The chemical problem at this site on Methanogenesis marker protein 17 is its mixed surface. Exposed backbone needs hydrogen-bond partners, while the neighbouring helices put greasy side chains right beside charged ones, and a binder has to accommodate both.

Target: MKMPVFHNRKQSLIRVDDISINTEPLLHRLAHARGLKMRVAHTEKILPCIADPWKLRIIAQLDEAPDLPLIARYLDGKYSEKLGMVIVRSGIIELNFFQNGQVTIRMVDSESEAIEFVNRMLTMAYHKAMIAGDL

Starting minibinder, 82 residues: QIDLSPYKGKVKYVRYIPVFGYDDDNDPYILFLFTFYDKNGNIVGNLSASAPEDEDDDDEEIERLAKAAAAVLIKELMEENQ

Structure prediction before any mutation:
Amino acid sequence: MKMPVFHNRKQSLIRVDDISINTEPLLHRLAHARGLKMRVAHTEKILPCIADPWKLRIIAQLDEAPDLPLIARYLDGKYSEKLGMVIVRSGIIELNFFQNGQVTIRMVDSESEAIEFVNRMLTMAYHKAMIAGDL
Amino acid sequence: QIDLSPYKGKVKYVRYIPVFGYDDDNDPYILFLFTFYDKNGNIVGNLSASAPEDEDDDDEEIERLAKAAAAVLIKELMEENQ
Repeated sequence: MKMPVFHNRKQSLIRVDDISINTEPLLHRLAHARGLKMRVAHTEKILPCIADPWKLRIIAQLDEAPDLPLIARYLDGKYSEKLGMVIVRSGIIELNFFQNGQVTIRMVDSESEAIEFVNRMLTMAYHKAMIAGDL
Repeated sequence: QIDLSPYKGKVKYVRYIPVFGYDDDNDPYILFLFTFYDKNGNIVGNLSASAPEDEDDDDEEIERLAKAAAAVLIKELMEENQ
């Protein structure tokens, strides 16, 4: 299974107050749902990128150690067991996940974009693993 | 019906992105990736839901499905954190 391409993502923002309480006709369509407990706990460093100083390289820490083989498989990442890391590329953005829970991300425009992107990629990886029966 | 009134003080906004793909049986699905925020913009949860893709889905039906999924997940998120 190949990871879907993210580079032309459309995000929608919804106020919770605008969500209809009558959702029963659509609930039968939901096949799987998952809460991700692992997320970025804090940002350790924010640095300019060497290749483009208007973009950021961010070093962050996850609140749990990630399952690197899982991330590599479901995000189509390059796994190095020797180095204890997975490299994931999505367009110009590069993510590096480390077995100690450190994450680096580069070519982002802001700290908030970085945090949201890392959390979103983790959410996707673990959801796909659940669908496949690997959890 | 899902009553979100108990949670409106803790979850105020939802962002999502739909991801379209195929499962291991080559059947199409929609995966929704959600970020839930409080009134101050702090992230309070990262959750996901998926459903089989219907060839007749248009953008409005996908948005309604996303809202239905969000409602289920808000309840689960808030009840798990109790």

All structures here are computed, as is every verdict on binding; nothing is measured. The binder meets the target with three strands, a helix and several loops. Each round mutates the parent sequence, meaning the best design so far. Residues belong to the binder unless labelled as the target's.

## Round 1: Y16G/F20M

Y16G/F20M is predicted to bind about as well as the parent sequence, which stays. On strand 1, Y16 lies against target S12 and I14 and shares a backbone hydrogen bond with that serine. Glycine gives this up, but new contacts from Y13 and V14 may compensate. Position 20 hardly engages either way.

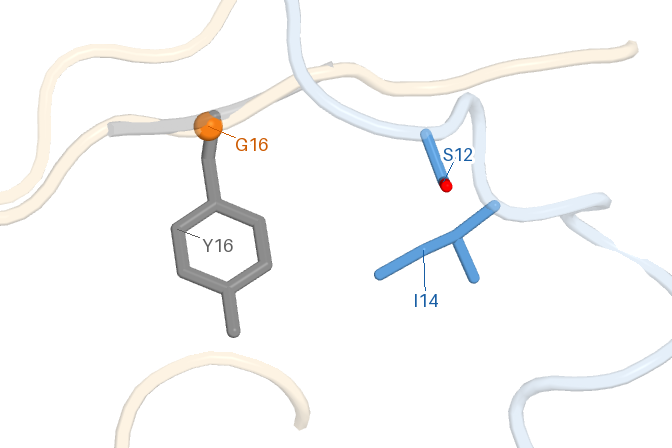
Y16G near target S12 and I14, with the old side chain gray, the new one orange and target residues blue. In every panel, a dashed line is a polar contact in that particular model; a bond that most other predictions lack is treated as absent in the text.

## Round 2: G45A/S50L

G45A/S50L is predicted to bind far worse. On strand 3, S50 pairs with the backbone of target A31 and H32 and hydrogen-bonds to target H127. Leucine reaches target I131 but keeps only the first of those bonds. Position 45 grazes target R39 before and after, so losing the small polar serine is the likelier cause.

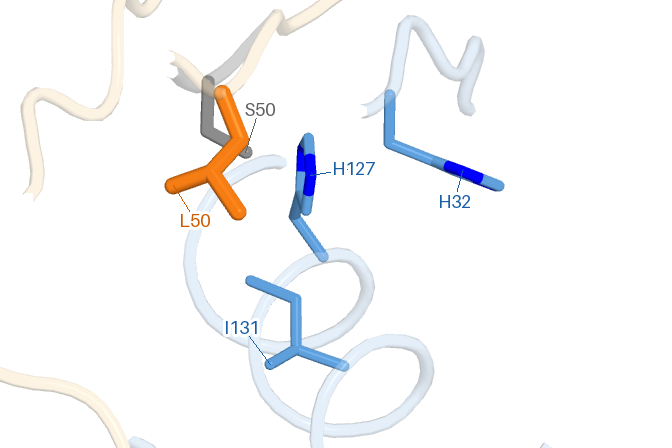
S50L with target H32, H127 and I131.

## Round 3: N46S/A68W

N46S/A68W leaves predicted binding about level and is not kept. Serine on strand 3 loses the backbone bond to target L36, while tryptophan on the helix spreads across target P25, L26, L27 and L30. Gain and loss may cancel.

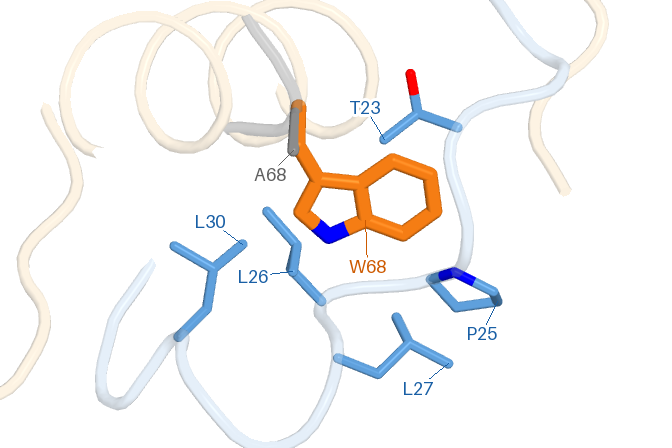
A68W with target T23, P25, L26, L27 and L30.

## Round 4: E53P/A70P

With E53P/A70P, predicted binding hardly moves, and the parent sequence stands. Loop residue E53 only brushes target R29, and helix residue A70 target I19, so there is little contact to lose. Proline usually strains a helix, but no net cost shows here.

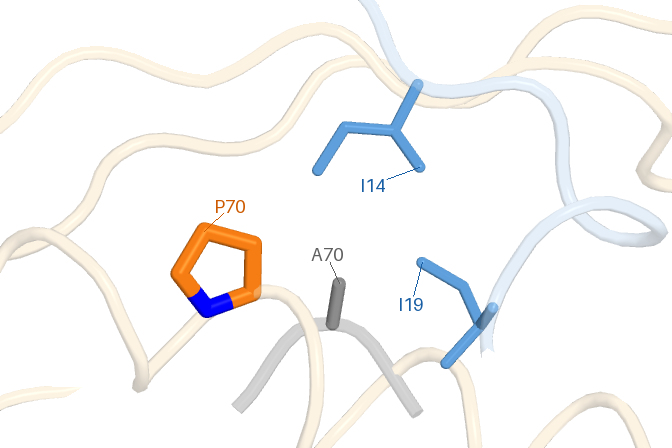
A70P near target I14 and I19.

## Round 5: Y37H/P52M

Y37H/P52M is predicted to bind much the same and is set aside. Histidine on strand 2 drops the tyrosine's hydrogen bond to target E116. Methionine on strand 3 adds contact with target H28 and R29, perhaps offsetting that.

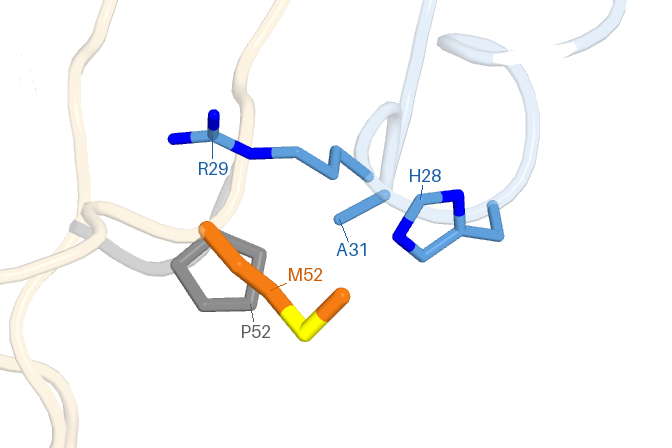
P52M with target H28, R29 and A31.

## Round 6: R15S/N46E

Predicted binding is essentially unchanged by R15S/N46E, so neither carries forward. Position 15 on strand 1 trades a salt bridge with target E116 for a hydrogen bond to target R120. Position 46 swaps its backbone bond with target L36 for a hydrogen bond to target N119. These look like even exchanges.

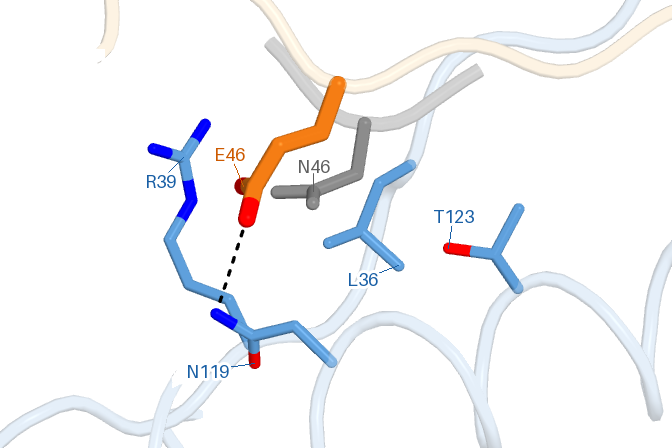
N46E among target L36, R39, N119 and T123.

## Round 7: D24Y/S50L

D24Y/S50L is predicted to bind much worse, and the complex cannot be modelled reliably. Loop residue D24 has little contact to lose. Suspicion falls again on leucine 50, which has no hydroxyl to offer target H127.

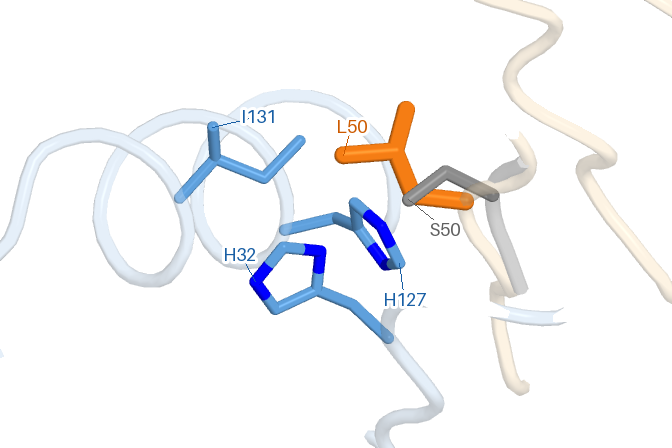
S50L overlaid on the parent pose, with target H32, H127 and I131.

## Round 8: Y16E/A68V

For Y16E/A68V, the prediction is far worse binding. Glutamate forms a salt bridge with target R120, but the binder shifts and strand 1 loses backbone bonds to target I14 and V16. Valine retains the alanine's contacts. Since glycine at 16 is tolerated, the new charge may be pulling the strand out of place.

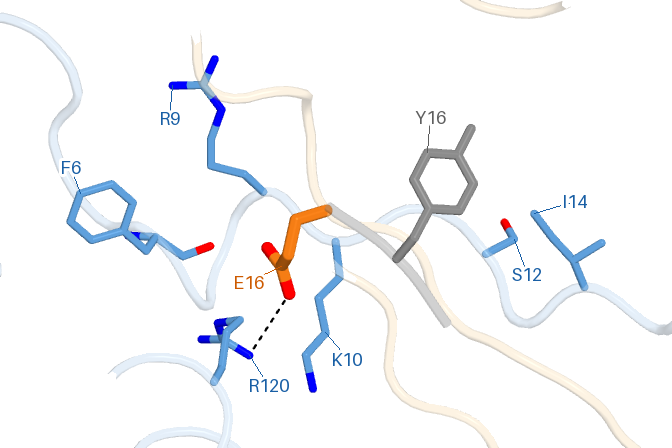
Y16E with target S12, I14 and R120.

## Round 9: L47K/S50P

L47K/S50P is predicted to bind far worse, with no trustworthy placement. In the parent sequence, L47 rests against target R34 and G35. Lysine puts a charge there, while proline removes both the hydroxyl and the backbone NH at 50. Either could disrupt strand 3 pairing.

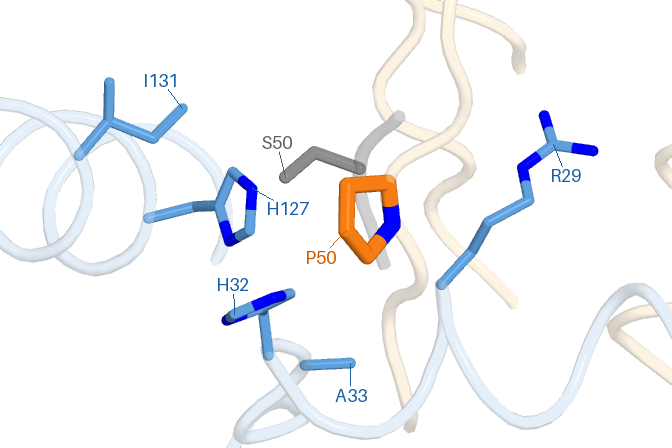
S50P near target H32, A33 and H127.

## Round 10: D24V/D54E

D24V/D54E is predicted to bind better and becomes the parent sequence. Both loop aspartates only skim the target. Valine now makes nonpolar contact with target A132, and glutamate, one methylene longer than aspartate, reaches a salt bridge with target R29. Either or both could supply the gain.

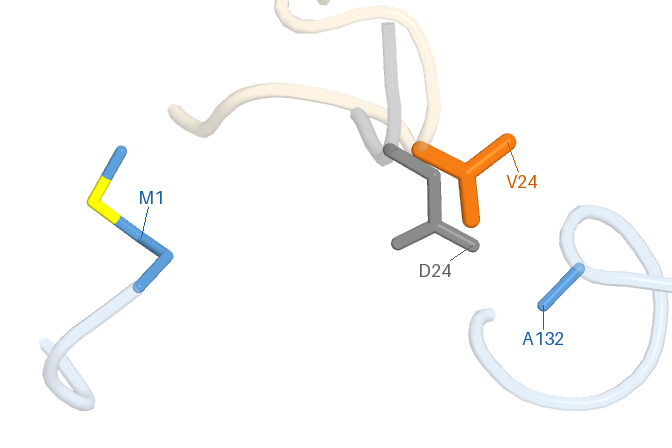
D24V with target M1 and A132.

## Round 11: V19K/L33K

Predicted binding is far worse for V19K/L33K, which has no dependable bound model. V19 on strand 1 normally touches target P4 and M124, and L33 on strand 2 covers target R120, T123 and M124. The lysines would probably bury charge in a largely nonpolar patch, beside an arginine.

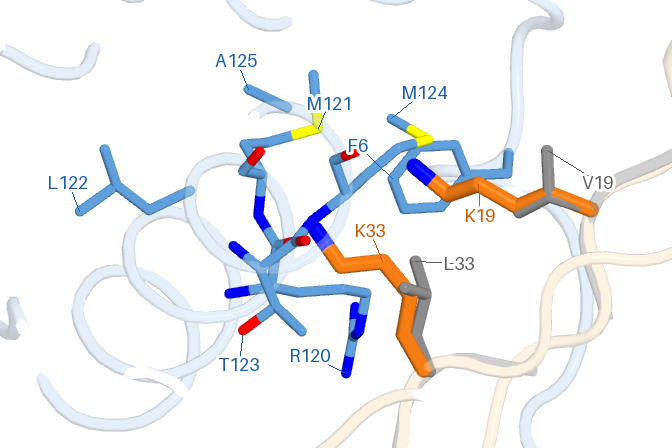
V19K/L33K overlaid on the parent pose, near target F6, R120, T123 and M124.

## Round 12: Y22K/Y37W

Y22K/Y37W is predicted to bind better, and both mutations carry forward. Tryptophan replaces the hydrogen bond to target E116 with broader contact across target L13 and E116, and R15 and T35 also settle against that glutamate. Position 22 on strand 1 hardly meets the target, so the larger ring is the likelier contributor, though it is not tested alone.

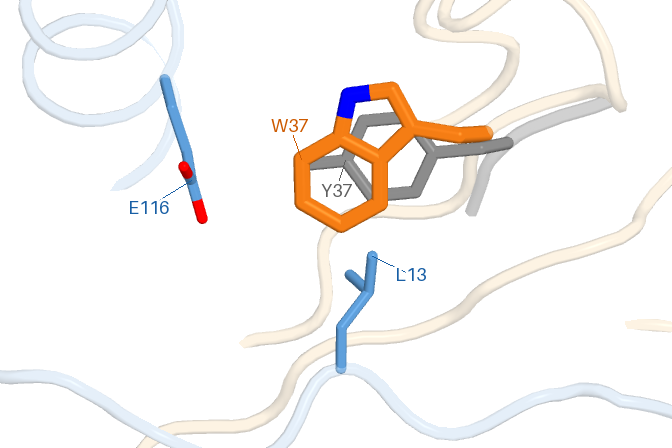
Y37W with target L13 and E116.

## Round 13: S48M/I74Q

S48M/I74Q is predicted to bind much worse and cannot be placed with confidence. S48 on strand 3 pairs with the backbone of target R34 and hydrogen-bonds to target H127; methionine is bulkier and lacks the hydroxyl. Glutamine makes the helix's greasy contact with target V16 polar. Both changes plausibly hurt.

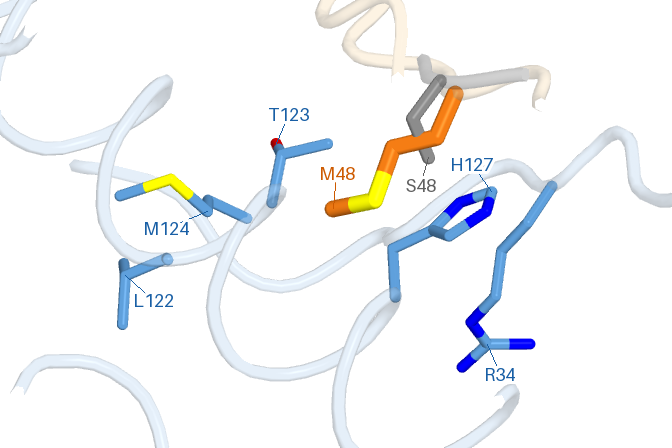
S48M overlaid on the parent pose, near target R34, T123 and H127.

## Round 14: I2V/S50L

With I2V/S50L, the design is predicted to bind far worse. Loop position 2 remains marginal, while leucine again exchanges target H127 for target I131 and loses part of the backbone pairing. S50L has now fared badly with three different partners, which strongly implicates it.

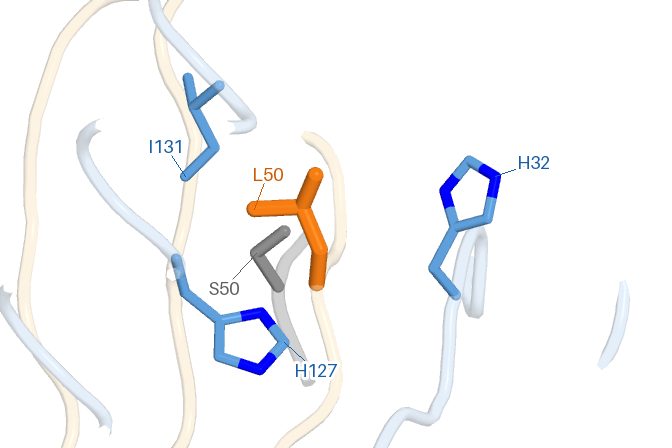
S50L beside target H32, H127 and I131.

## Round 15: P52A/L73I

P52A/L73I is predicted to bind far worse. Alanine keeps backbone bonding to target R29, and isoleucine on the helix gains contact with target A33. Although A51 loses touch with target R29 and R15 sits less snugly against target E116, the contacts do not explain so large a drop.

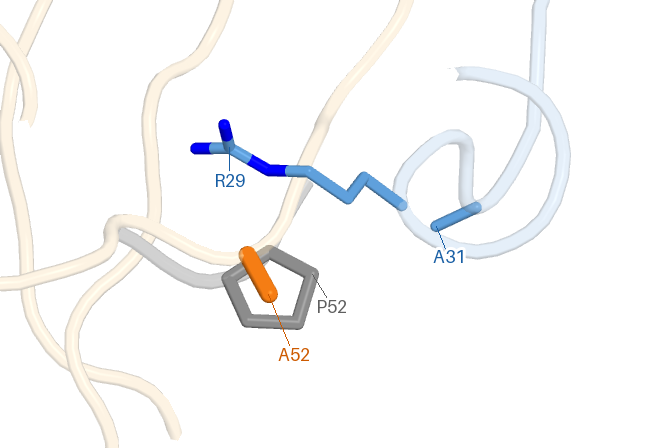
P52A with target R29 and A31.

## Round 16: L47K/S50P

L47K/S50P, now on the updated parent sequence, is again predicted to bind much worse, without a credible pose. The gains elsewhere apparently cannot make up for disturbing L47 against target G35 and S50 against target A31, H32 and H127.

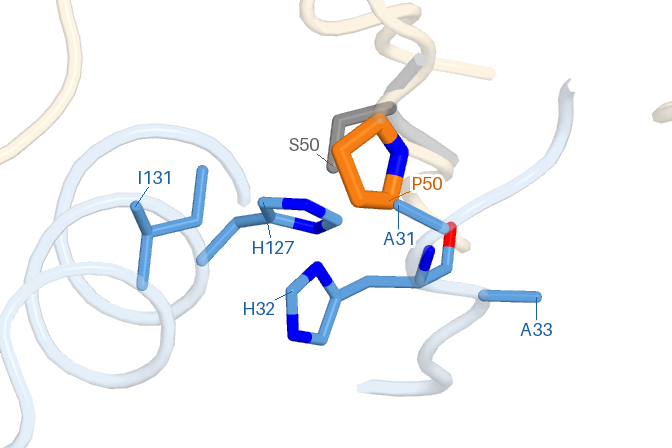
S50P overlaid on the parent pose, near target A31, H32 and H127.

## Round 17: L31V/S48D

L31V/S48D makes predicted binding far worse and leaves the pose uncertain. L31 on strand 2 spans target M124, H127 and K128, which valine may be too short to do. Aspartate at 48 would put a charge in what seems a tight space beside target H127.

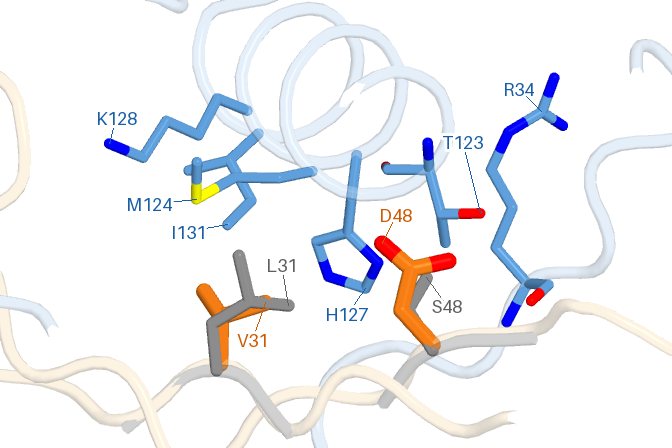
L31V/S48D overlaid on the parent pose, near target R34, M124, H127 and K128.

## Round 18: I17F/P18H

I17F/P18H is predicted to bind better and becomes the parent sequence. Phenylalanine meets target Q11 and R120 just as isoleucine does, and histidine makes no lasting contact, so the contacts leave the gain unexplained. The ring may fit the arginine better, or removing proline may regularize strand 1.

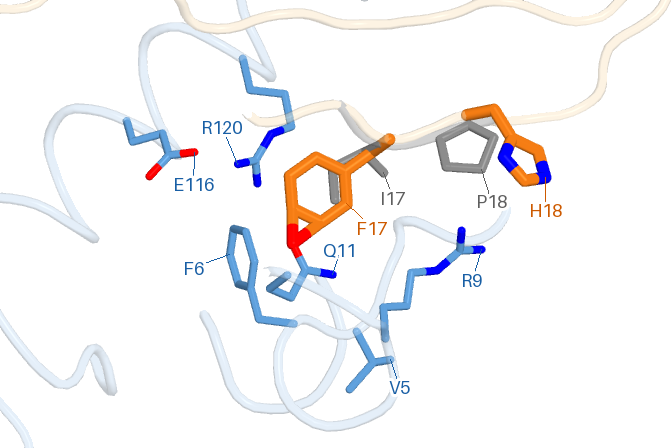
I17F/P18H near target V5, Q11 and R120.

## Round 19: A68M/A71S

A68M/A71S is predicted to bind about equally well and is not adopted. Methionine extends the helix's contacts to target L27 and L30, but L65 loses the latter, so coverage may simply change hands. S71 only grazes target I19.

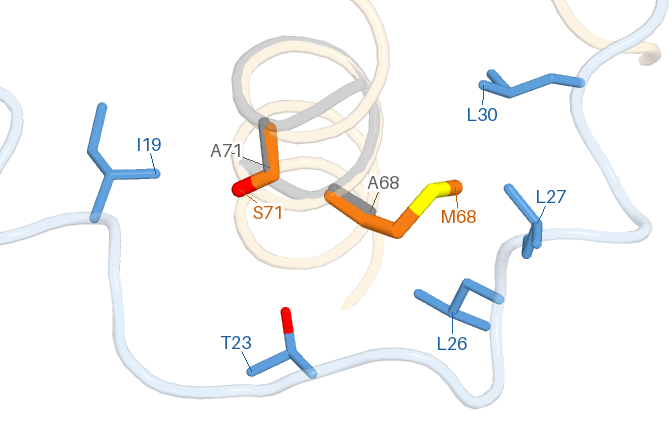
A68M/A71S with target I19, T23, L26, L27 and L30.

## What the predictions favor

The best design comes from round 18. It carries I17F/P18H/Y22K/D24V/Y37W/D54E and is predicted to bind far better than the start, with a confidently modelled interface.

Final sequence: QIDLSPYKGKVKYVRYFHVFGKDVDNDPYILFLFTFWDKNGNIVGNLSASAPEEEDDDDEEIERLAKAAAAVLIKELMEENQ

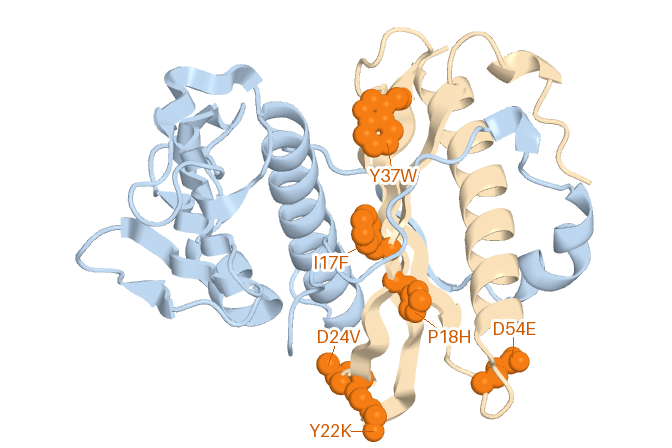
The final complex, with the target pale blue, the binder pale orange and side chains changed from the start as orange spheres.

The predictions favor backbone pairing along two edges: K12 and V14 with target V16 and I14, and N46, S48 and S50 with the target stretch from A31 to L36. Small, neutral serines suit 48 and 50, where both hydrogen-bond to target H127. Nonpolar side chains at 19, 31 and 33 cover the patch around target M124, with L47 and I74 adding greasy contacts elsewhere.

Around that core, the predicted gains come with large aromatics at 17 and 37, valine at 24 and a glutamate at 54 that reaches target R29, though each arrives with a second mutation. Extra bulk at 68 shows no clear benefit.

The changes to avoid are bulk, charge or proline in place of the two serines, lysines on the nonpolar contacts, the P52A/L73I pair, and a new salt bridge that comes at the expense of backbone pairing.